# Designing a minibinder against a probable molybdenum cofactor guanylyltransferase

How can a small protein cover an exposed hydrophobic patch while accommodating the charged and polar groups around it? This site on the probable molybdenum cofactor guanylyltransferase of Staphylococcus aureus poses that problem, with a largely nonpolar helix face beside loops bearing methionines, asparagines and glutamates.

Target sequence: MKAIILAGGHSVRFGKPKAFAEVNGETFYSRVIKTLESTNMFNEIIISTNAQLATQFKYPNVVIDDENHNDKGPLAGIYTIMKQHPEEELFFVVSVDTPMITGKAVSTLYQFLVSHLIENHLDVAAFKEDGRFIPTIAFYSPNALGAITKALHSDNYSFKNVYHELSTDYLDVRDVDAPSYWYKNINYQHDLDALIQKL

Starting 92-residue binder: SKKTKKEKLDEKKNKEDAPLMKKLIKELIEKLPETDAKEDVKLLRKLDGKKDASQFSKDEVRRFLDILFKSEHLINILERDRVIPYLMRVFR

In silico complex, binder last:
């Protein structure tokens, strides 16, 4: 299977794009890559970003959005990489905004997906927090590509617009045996300061 | 009459992955402790005696998947992650 790291956000926080923010001297994207490598689950780990950021990564495997879907958010990145890999049967999607993701979270969500395959044949298995799904920590089947493509040709590029057409199920973030902060979005300096105190 | 492009691709993948499942089952039979995993070894020996995964029941597949995940420290994870999609294609 392949992993997609969503790193194309335009938000300038901490005086730089969030992908290049650091925890203990390590960038968010580098930390996520190391975690994904440690699982031994992925034959390829791909950074999805925009043309403005692409050359700033110290990592060779960087993909920019398809020119026909420029500025259409994270769905464009997922679409682009799925289209480039028609042979692949499963994609894991994670955002740089969750730098504390653990290998345990990845393996637990995969086991959840697989446990449903005999009965339900899920197109997407995603985490949720208190009933709110987190489409940026999720496994996507290639069967999702049709709905993603349809959303990209519409005026609504939200994950909600994609998910309503798909077979989906959700694992609560609290069902992972990991530190309570593993899934936390780090969007502001105060989020990062709070995280560092817990380390 | 004529098989679809997808059906031909799945058949090719199944021919490549079925021997890998047999290998993985035999490795698990060798590595699992007889006293602590008696029922798991009994199942694995039953599955090893079958031609391929098309002869597995849904319950047998479910139990085999449980063994693969709880015994991940005894096996190659990349091989497991080829065998799991193979089981999915057979039971689609």
């Amino acid at each position: 299977m392949k992993a997609i790291i969503l790193a194309g956000g335009h938000s300038v926080r901490f005086g730089k794009p969030k992908a290049f923010a650091e925890v203990n001297g390590e960038t968010f994207y580098s930390r996520v890559i190391k975690t994904l490598e440690s699982t031994n689950m992925f034959n390829e780990i791909i950074i999805s970003t925009n043309a403005q950021l692409a050359t700033q990564f110290k990592y060779p495997n960087v993909v920019i959005d398809d020119e026909n879907h420029n500025d259409k958010g994270p769905l464009a990145g997922i679409y682009t990489i799925m289209k480039q890999h028609p042979e692949e049967e499963l994609f894991f999607v994670v955002s740089v905004d969750t730098p504390m993701i653990t290998g345990k979270a990845v393996s637990t969500l995969y086991q959840f997906l697989v446990s449903h395959l005999i009965e339900n044949h899920l197109d997407v298995a995603a985490f949720k927090e208190d009933g709110r799904f987190i489409p940026t920590i999720a496994f996507y089947s290639p069967n999702a590509l049709g709905a993603i493509t349809k959303a990209l040709h519409s005026d609504n590029y939200s994950f909600k617009n994609v998910y309503h057409e798909l077979s989906t199920d959700y694992l609560d973030v609290r069902d992972v045996d990991a530190p309570s902060y593993w899934y936390k979005n780090i969007n502001y300096q105060h989020d990062l300061d709070a995280l560092i105190q817990k380390l | 009459s004529k098989k679809t492009k997808k059906e031909k691709l799945d058949e090719k993948k199944n021919k490549e992955d079925a021997p890998l499942m047999k290998k993985l089952i035999k490795e698990l039979i060798e590595k699992l402790p007889e006293t602590d995993a008696k029922e798991d070894v009994k199942l694995l020996r039953k599955l090893d005696g079958k031609k391929d995964a098309s002869q597995f029941s849904k319950d047998e597949v479910r139990r085999f998947l449980d063994i693969l995940f709880k015994s991940e420290h005894l096996i190659n994870i990349l091989e497991r992650d080829r065998v799991i999609p193979y089981l999915m294609r057979v039971f689609r």

All structures and outcomes here are computed predictions, with no binding measured. Each design makes replacements in the working design, the best binder up to that point.

Design 1. Problem: Binder M88, in helix 4, rests against target L117. What is the expected binding outcome of M88L? Solution: Probably unchanged binding, so M88 stays. Leucine also meets L117, suggesting that either nonpolar side chain can cover it.

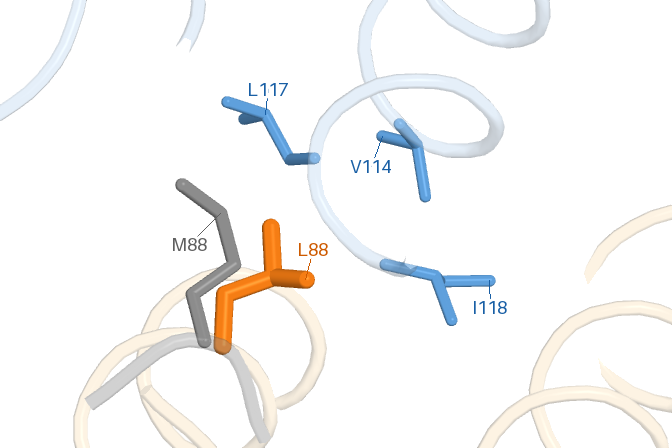
M88L near target V114, L117 and I118, with the old side chain gray, the new one orange and target residues blue. Throughout, dashed lines are the polar contacts of just the one model drawn; the description keeps to bonds found in a majority of the models.

Design 2. Problem: Binder A18, in helix 1, has no stable target contact. Explain how A18N changes binding. Solution: It leaves predicted binding as is, and is not kept. Asparagine likewise finds no partner on the target.

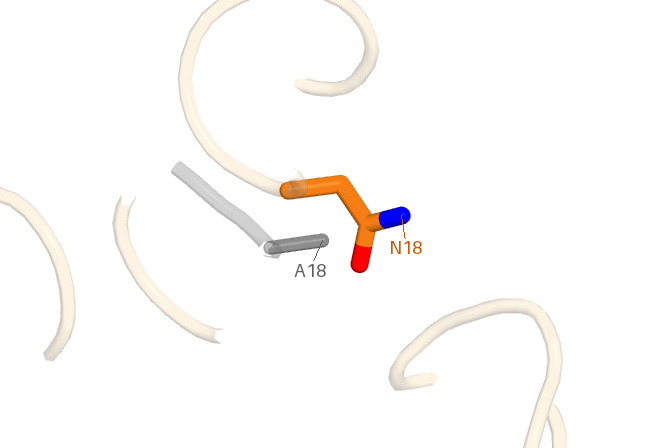
A18N, with no target residue close enough to show.

Design 3. Problem: The binder's terminal R92 only grazes target H121. Suppose someone swaps in R92Q. Would that be an upgrade for binding? Solution: Yes, a slight predicted upgrade, and it enters the working design. Q92 hydrogen-bonds to the backbone of target L117, while binder K58 gains a salt bridge to target E119. The shorter, neutral amide may suit this end of the target helix better.

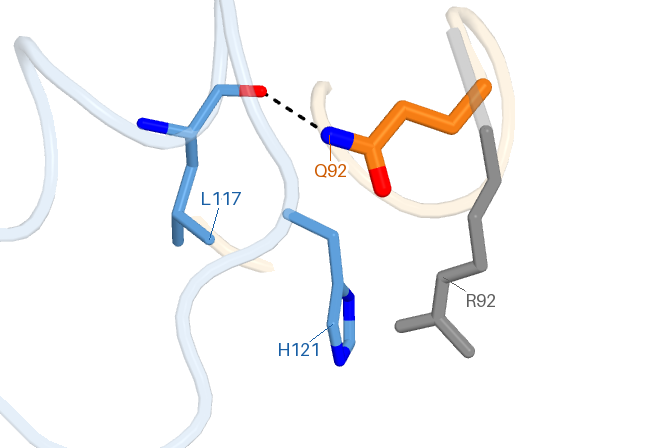
R92Q beside target L117 and H121.

Design 4. Problem: Binder L78, in helix 4, brushes the target loop from N40 to N43. Does L78K sacrifice binding strength? Solution: No, predicted strength is preserved, but without a gain L78 stays. Lysine only skims target N40, so its charge apparently adds little.

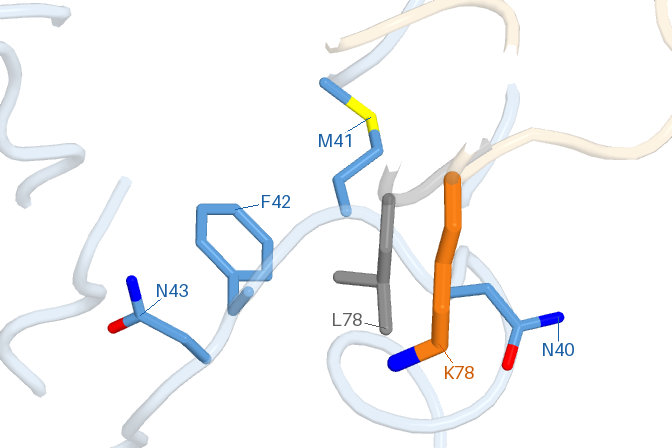
L78K beside target N40, M41, F42 and N43.

Design 5. Problem: Binder S71, in helix 3, lacks a lasting target contact, L78 brushes the same loop, and D81, in helix 4, lies against target M1 and Y110. What is the expected binding outcome of S71A, L78M and D81N together? Solution: Probably improved binding, and all three carry forward. M78 packs against target M41, N81 keeps M1 but loses Y110, and A71 stays off the interface. Flexible methionine may fit the loop better, and a neutral amide may be easier to bury than a carboxylate, but no replacement can be credited alone.

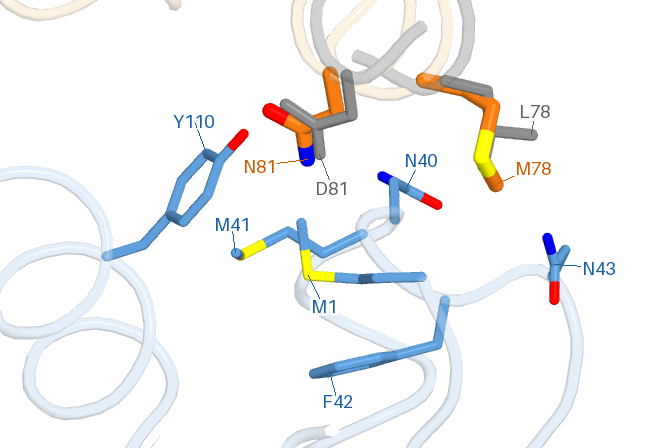
L78M and D81N among target M1, N40 to N43 and Y110.

Design 6. Problem: Binder loop residue P33 has no regular target partner, L65 in helix 3 touches target V114 and I118, and M88 meets target L117. Explain briefly how P33K, L65P and M88K change binding. Solution: They leave modelled binding about the same, and none is kept. K33 finds no partner, P65 retains only V114, and K88 reaches target L117 and H121. Proline usually strains a helix, so gains and losses may be cancelling.

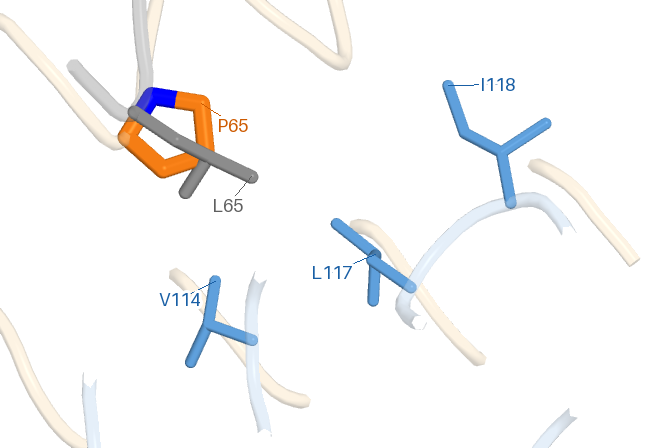
L65P near target V114, L117 and I118.

Design 7. Problem: Binder Q55 sits in a loop without persistent target contact. Would swapping in Q55E be an upgrade? Solution: No, the prediction is more of a wash, and Q55 stays. Glutamate also makes no lasting contact, which probably leaves its charge with little influence.

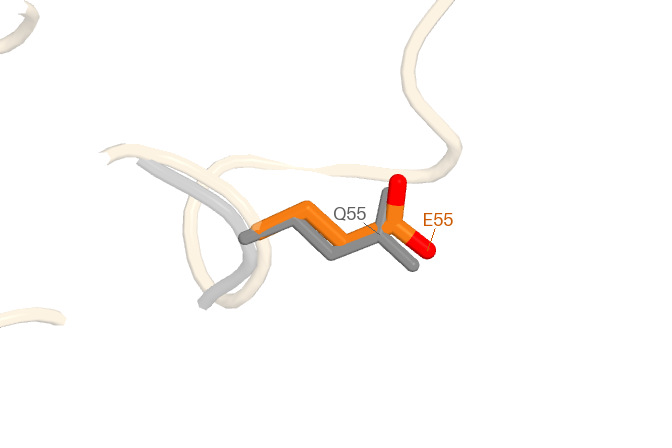
Q55E, with no target residue within drawing range.

Design 8. Problem: Binder K13, in helix 1, hydrogen-bonds to the backbone of target E87 and forms a salt bridge with target E89. Does K13R sacrifice binding strength? Solution: No, predicted strength improves, and R13 joins the working design. Arginine keeps both interactions and also packs against E89, while binder M78 gains contact with target N40 and N43. The broad guanidinium group may cover this acidic loop more fully.

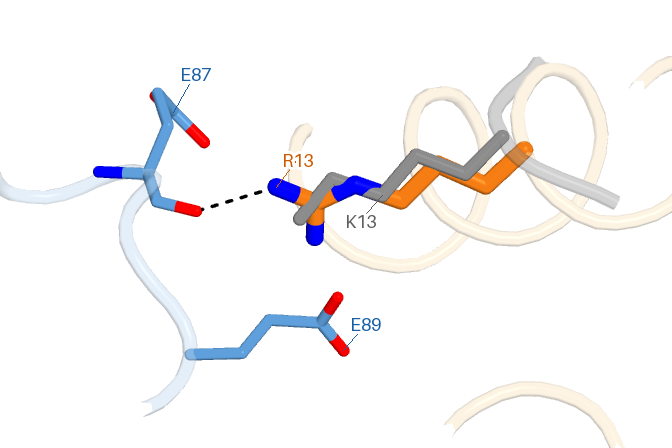
K13R beside target E87 and E89.

Design 9. Problem: Binder P19, in helix 1, does not consistently touch the target. What is the expected binding outcome of P19K? Solution: Probably diminished binding, so P19 remains. K19 has no target partner either. Contacts shift elsewhere, with some gained, but binder R13 loses its hydrogen bond to target E87 and binder K58 its salt bridge to target E119. Proline may help position helix 1, though the contacts do not establish this.

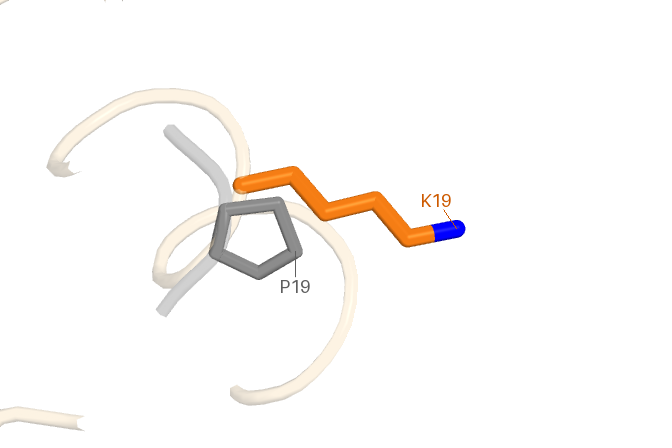
P19K, with no target residue near enough to appear.

Design 10. Problem: Binder R13 engages target E87 and E89, while A18 and helix 3 residue D59 have no stable target contacts. Explain how R13K, A18N and D59E change binding. Solution: They erode predicted binding and are dropped. K13 keeps the polar interactions but loses the packing against E89, and N18 and E59 stay off the interface. Binder M78 also loses target M41 and F42. Undoing design 8 plausibly contributes, although the other replacements could matter too.

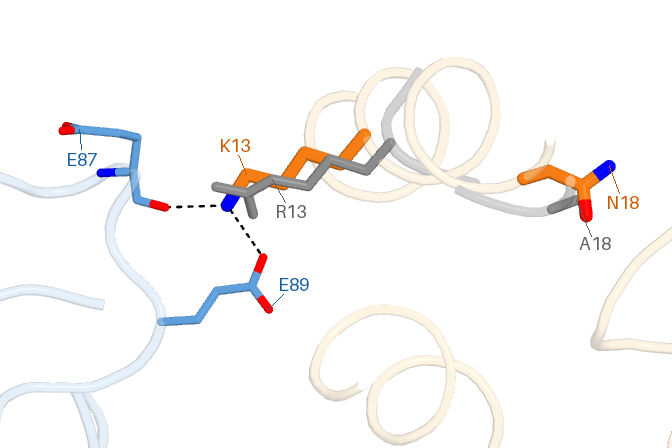
R13K and A18N, shown with target E87 and E89.

Design 11. Problem: In binder helix 3, D66 grazes target Q111 and F69 covers target Y110, Q111 and V114. In helix 4, F91 meets target I118. Suppose someone swaps in D66H, F69V and F91I. Would that be an upgrade? Solution: No, a computed wash, and the working design stands. H66 loses contact and I91 only skims I118. V69 gives up Y110 but keeps Q111 and V114, adding a backbone hydrogen bond to Q111 that may help offset the lost aromatic surface.

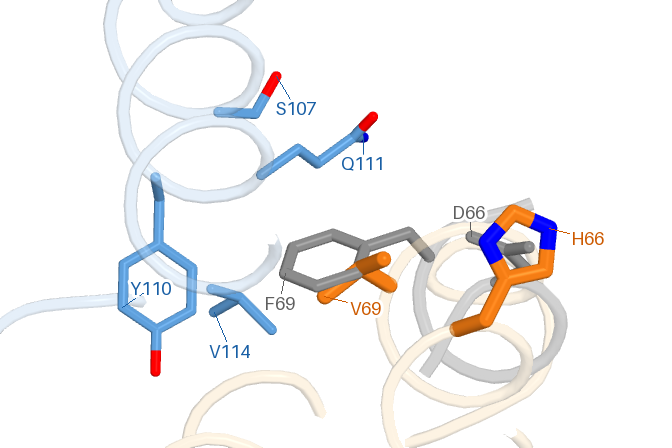
F69V and D66H near target S107, Y110, Q111 and V114.

Design 12. Problem: Binder L9, in helix 1, leans on target E87, while K51 in a loop and F64 in helix 3 lack steady target partners. Do L9K, K51I and F64Y sacrifice binding strength? Solution: Yes, predicted strength is sacrificed, and none is kept. K9 still touches E87 and adds a hydrogen bond to its backbone, while I51 and Y64 remain off the interface. Binder M78 loses target F42 and N43, hinting at an indirect shift, but the responsible replacement is unclear.

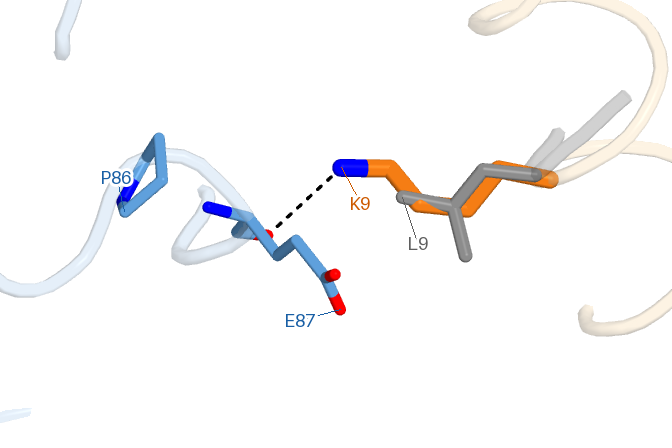
L9K beside target P86 and E87.

Design 13. Problem: Binder M88 still rests on target L117. What is the expected binding outcome of M88K alone? Solution: Probably unchanged binding, so M88 remains. Lysine contacts target L117 and H121, and its hydrocarbon stem probably stands in for methionine, much as leucine does.

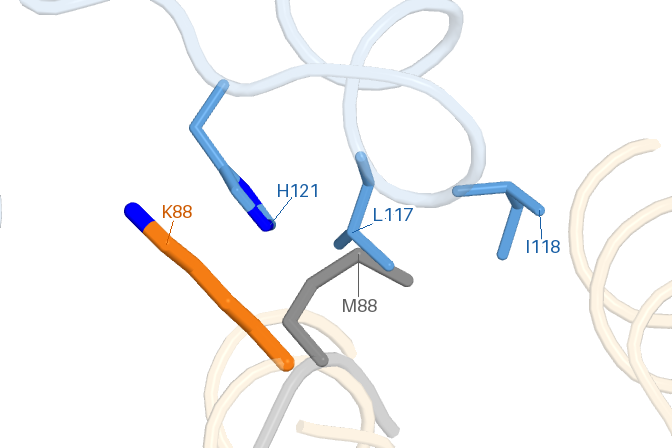
M88K near target L117, I118 and H121.

Design 14. Problem: Binder R13 engages target E87 and E89, A18 has no target partner, and P85, in helix 4, lightly brushes target E89 and Y110. Explain briefly how R13K, A18V and P85F change binding. Solution: They boost predicted binding, and all three are adopted. F85 packs against target M1, E89 and L90, while V18 makes no stable contact. K13 now retains all of arginine's contacts, including the packing against E89. Added aromatic coverage is a plausible reason for the gain, but P85F is not tested alone.

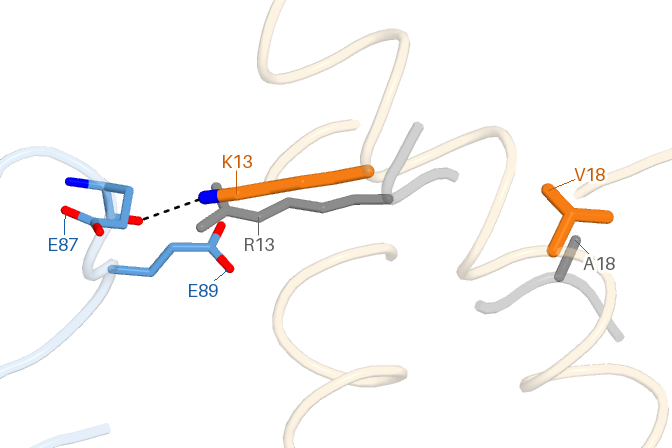
R13K and A18V, shown with target E87 and E89.

Design 15. Problem: Binder F69 lies across target Y110, Q111 and V114. Would swapping in F69Y be an upgrade? Solution: No, a slight predicted downgrade, so F69 stays. Tyrosine keeps only Q111, and binder K13 loses its salt bridge to target E89. The added hydroxyl may move the ring off the nonpolar patch, where even the smaller valine retains V114.

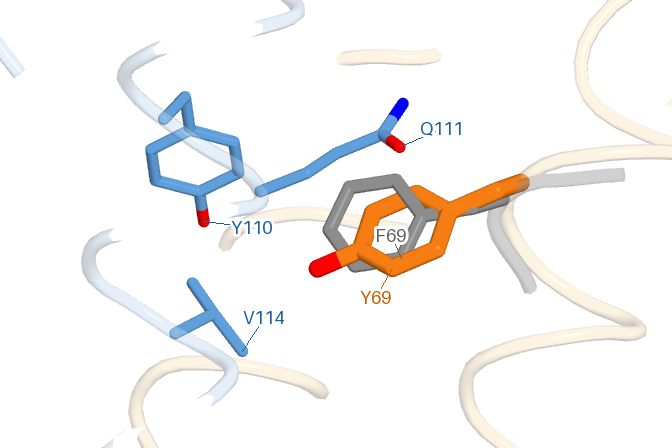
F69Y beside target Y110, Q111 and V114.

The best overall is design 14, whose predicted binding is far better than that of the starting binder and whose interface is modelled with confidence. It carries A18V, S71A, L78M, D81N, P85F and R92Q, with position 13 back at lysine.

Final sequence: SKKTKKEKLDEKKNKEDVPLMKKLIKELIEKLPETDAKEDVKLLRKLDGKKDASQFSKDEVRRFLDILFKAEHLINIMERNRVIFYLMRVFQ

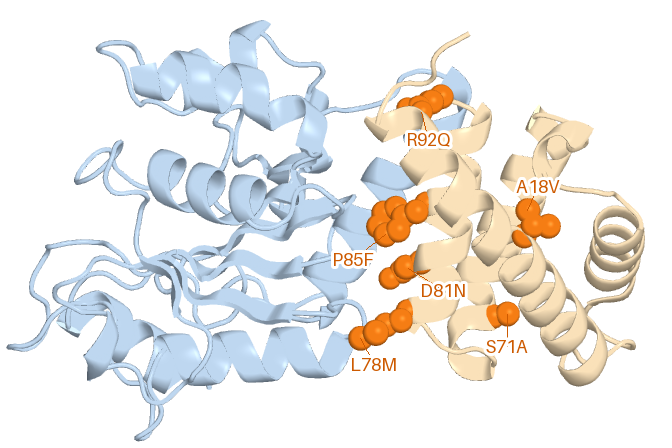
The final complex, with the target pale blue, the binder pale orange and side chains that differ from the start as orange spheres.

The predictions favor a broad nonpolar face on binder helices 3 and 4. Binder V61, L65, F69, I84, M88 and F91 cover the target helix from Y110 to I118. Binder I77 and M78 meet the target's N40 to N43 loop, while neutral N81 and aromatic F85 lie against target M1. Support for M78, N81 and F85 comes only from combined replacements, and position 88 also tolerates leucine or lysine.

Around that face, the predictions favor positive side chains at binder positions 13 and 89 for target E89, and at binder position 62 for target E119. Arginine outperforms lysine at 13 in the one direct comparison, although lysine serves in the final design. Glutamine at binder position 92 offers a small benefit. The predictions argue against tyrosine at binder position 69, mildly, and against lysine in place of binder P19, even though that proline has no steady contact with the target.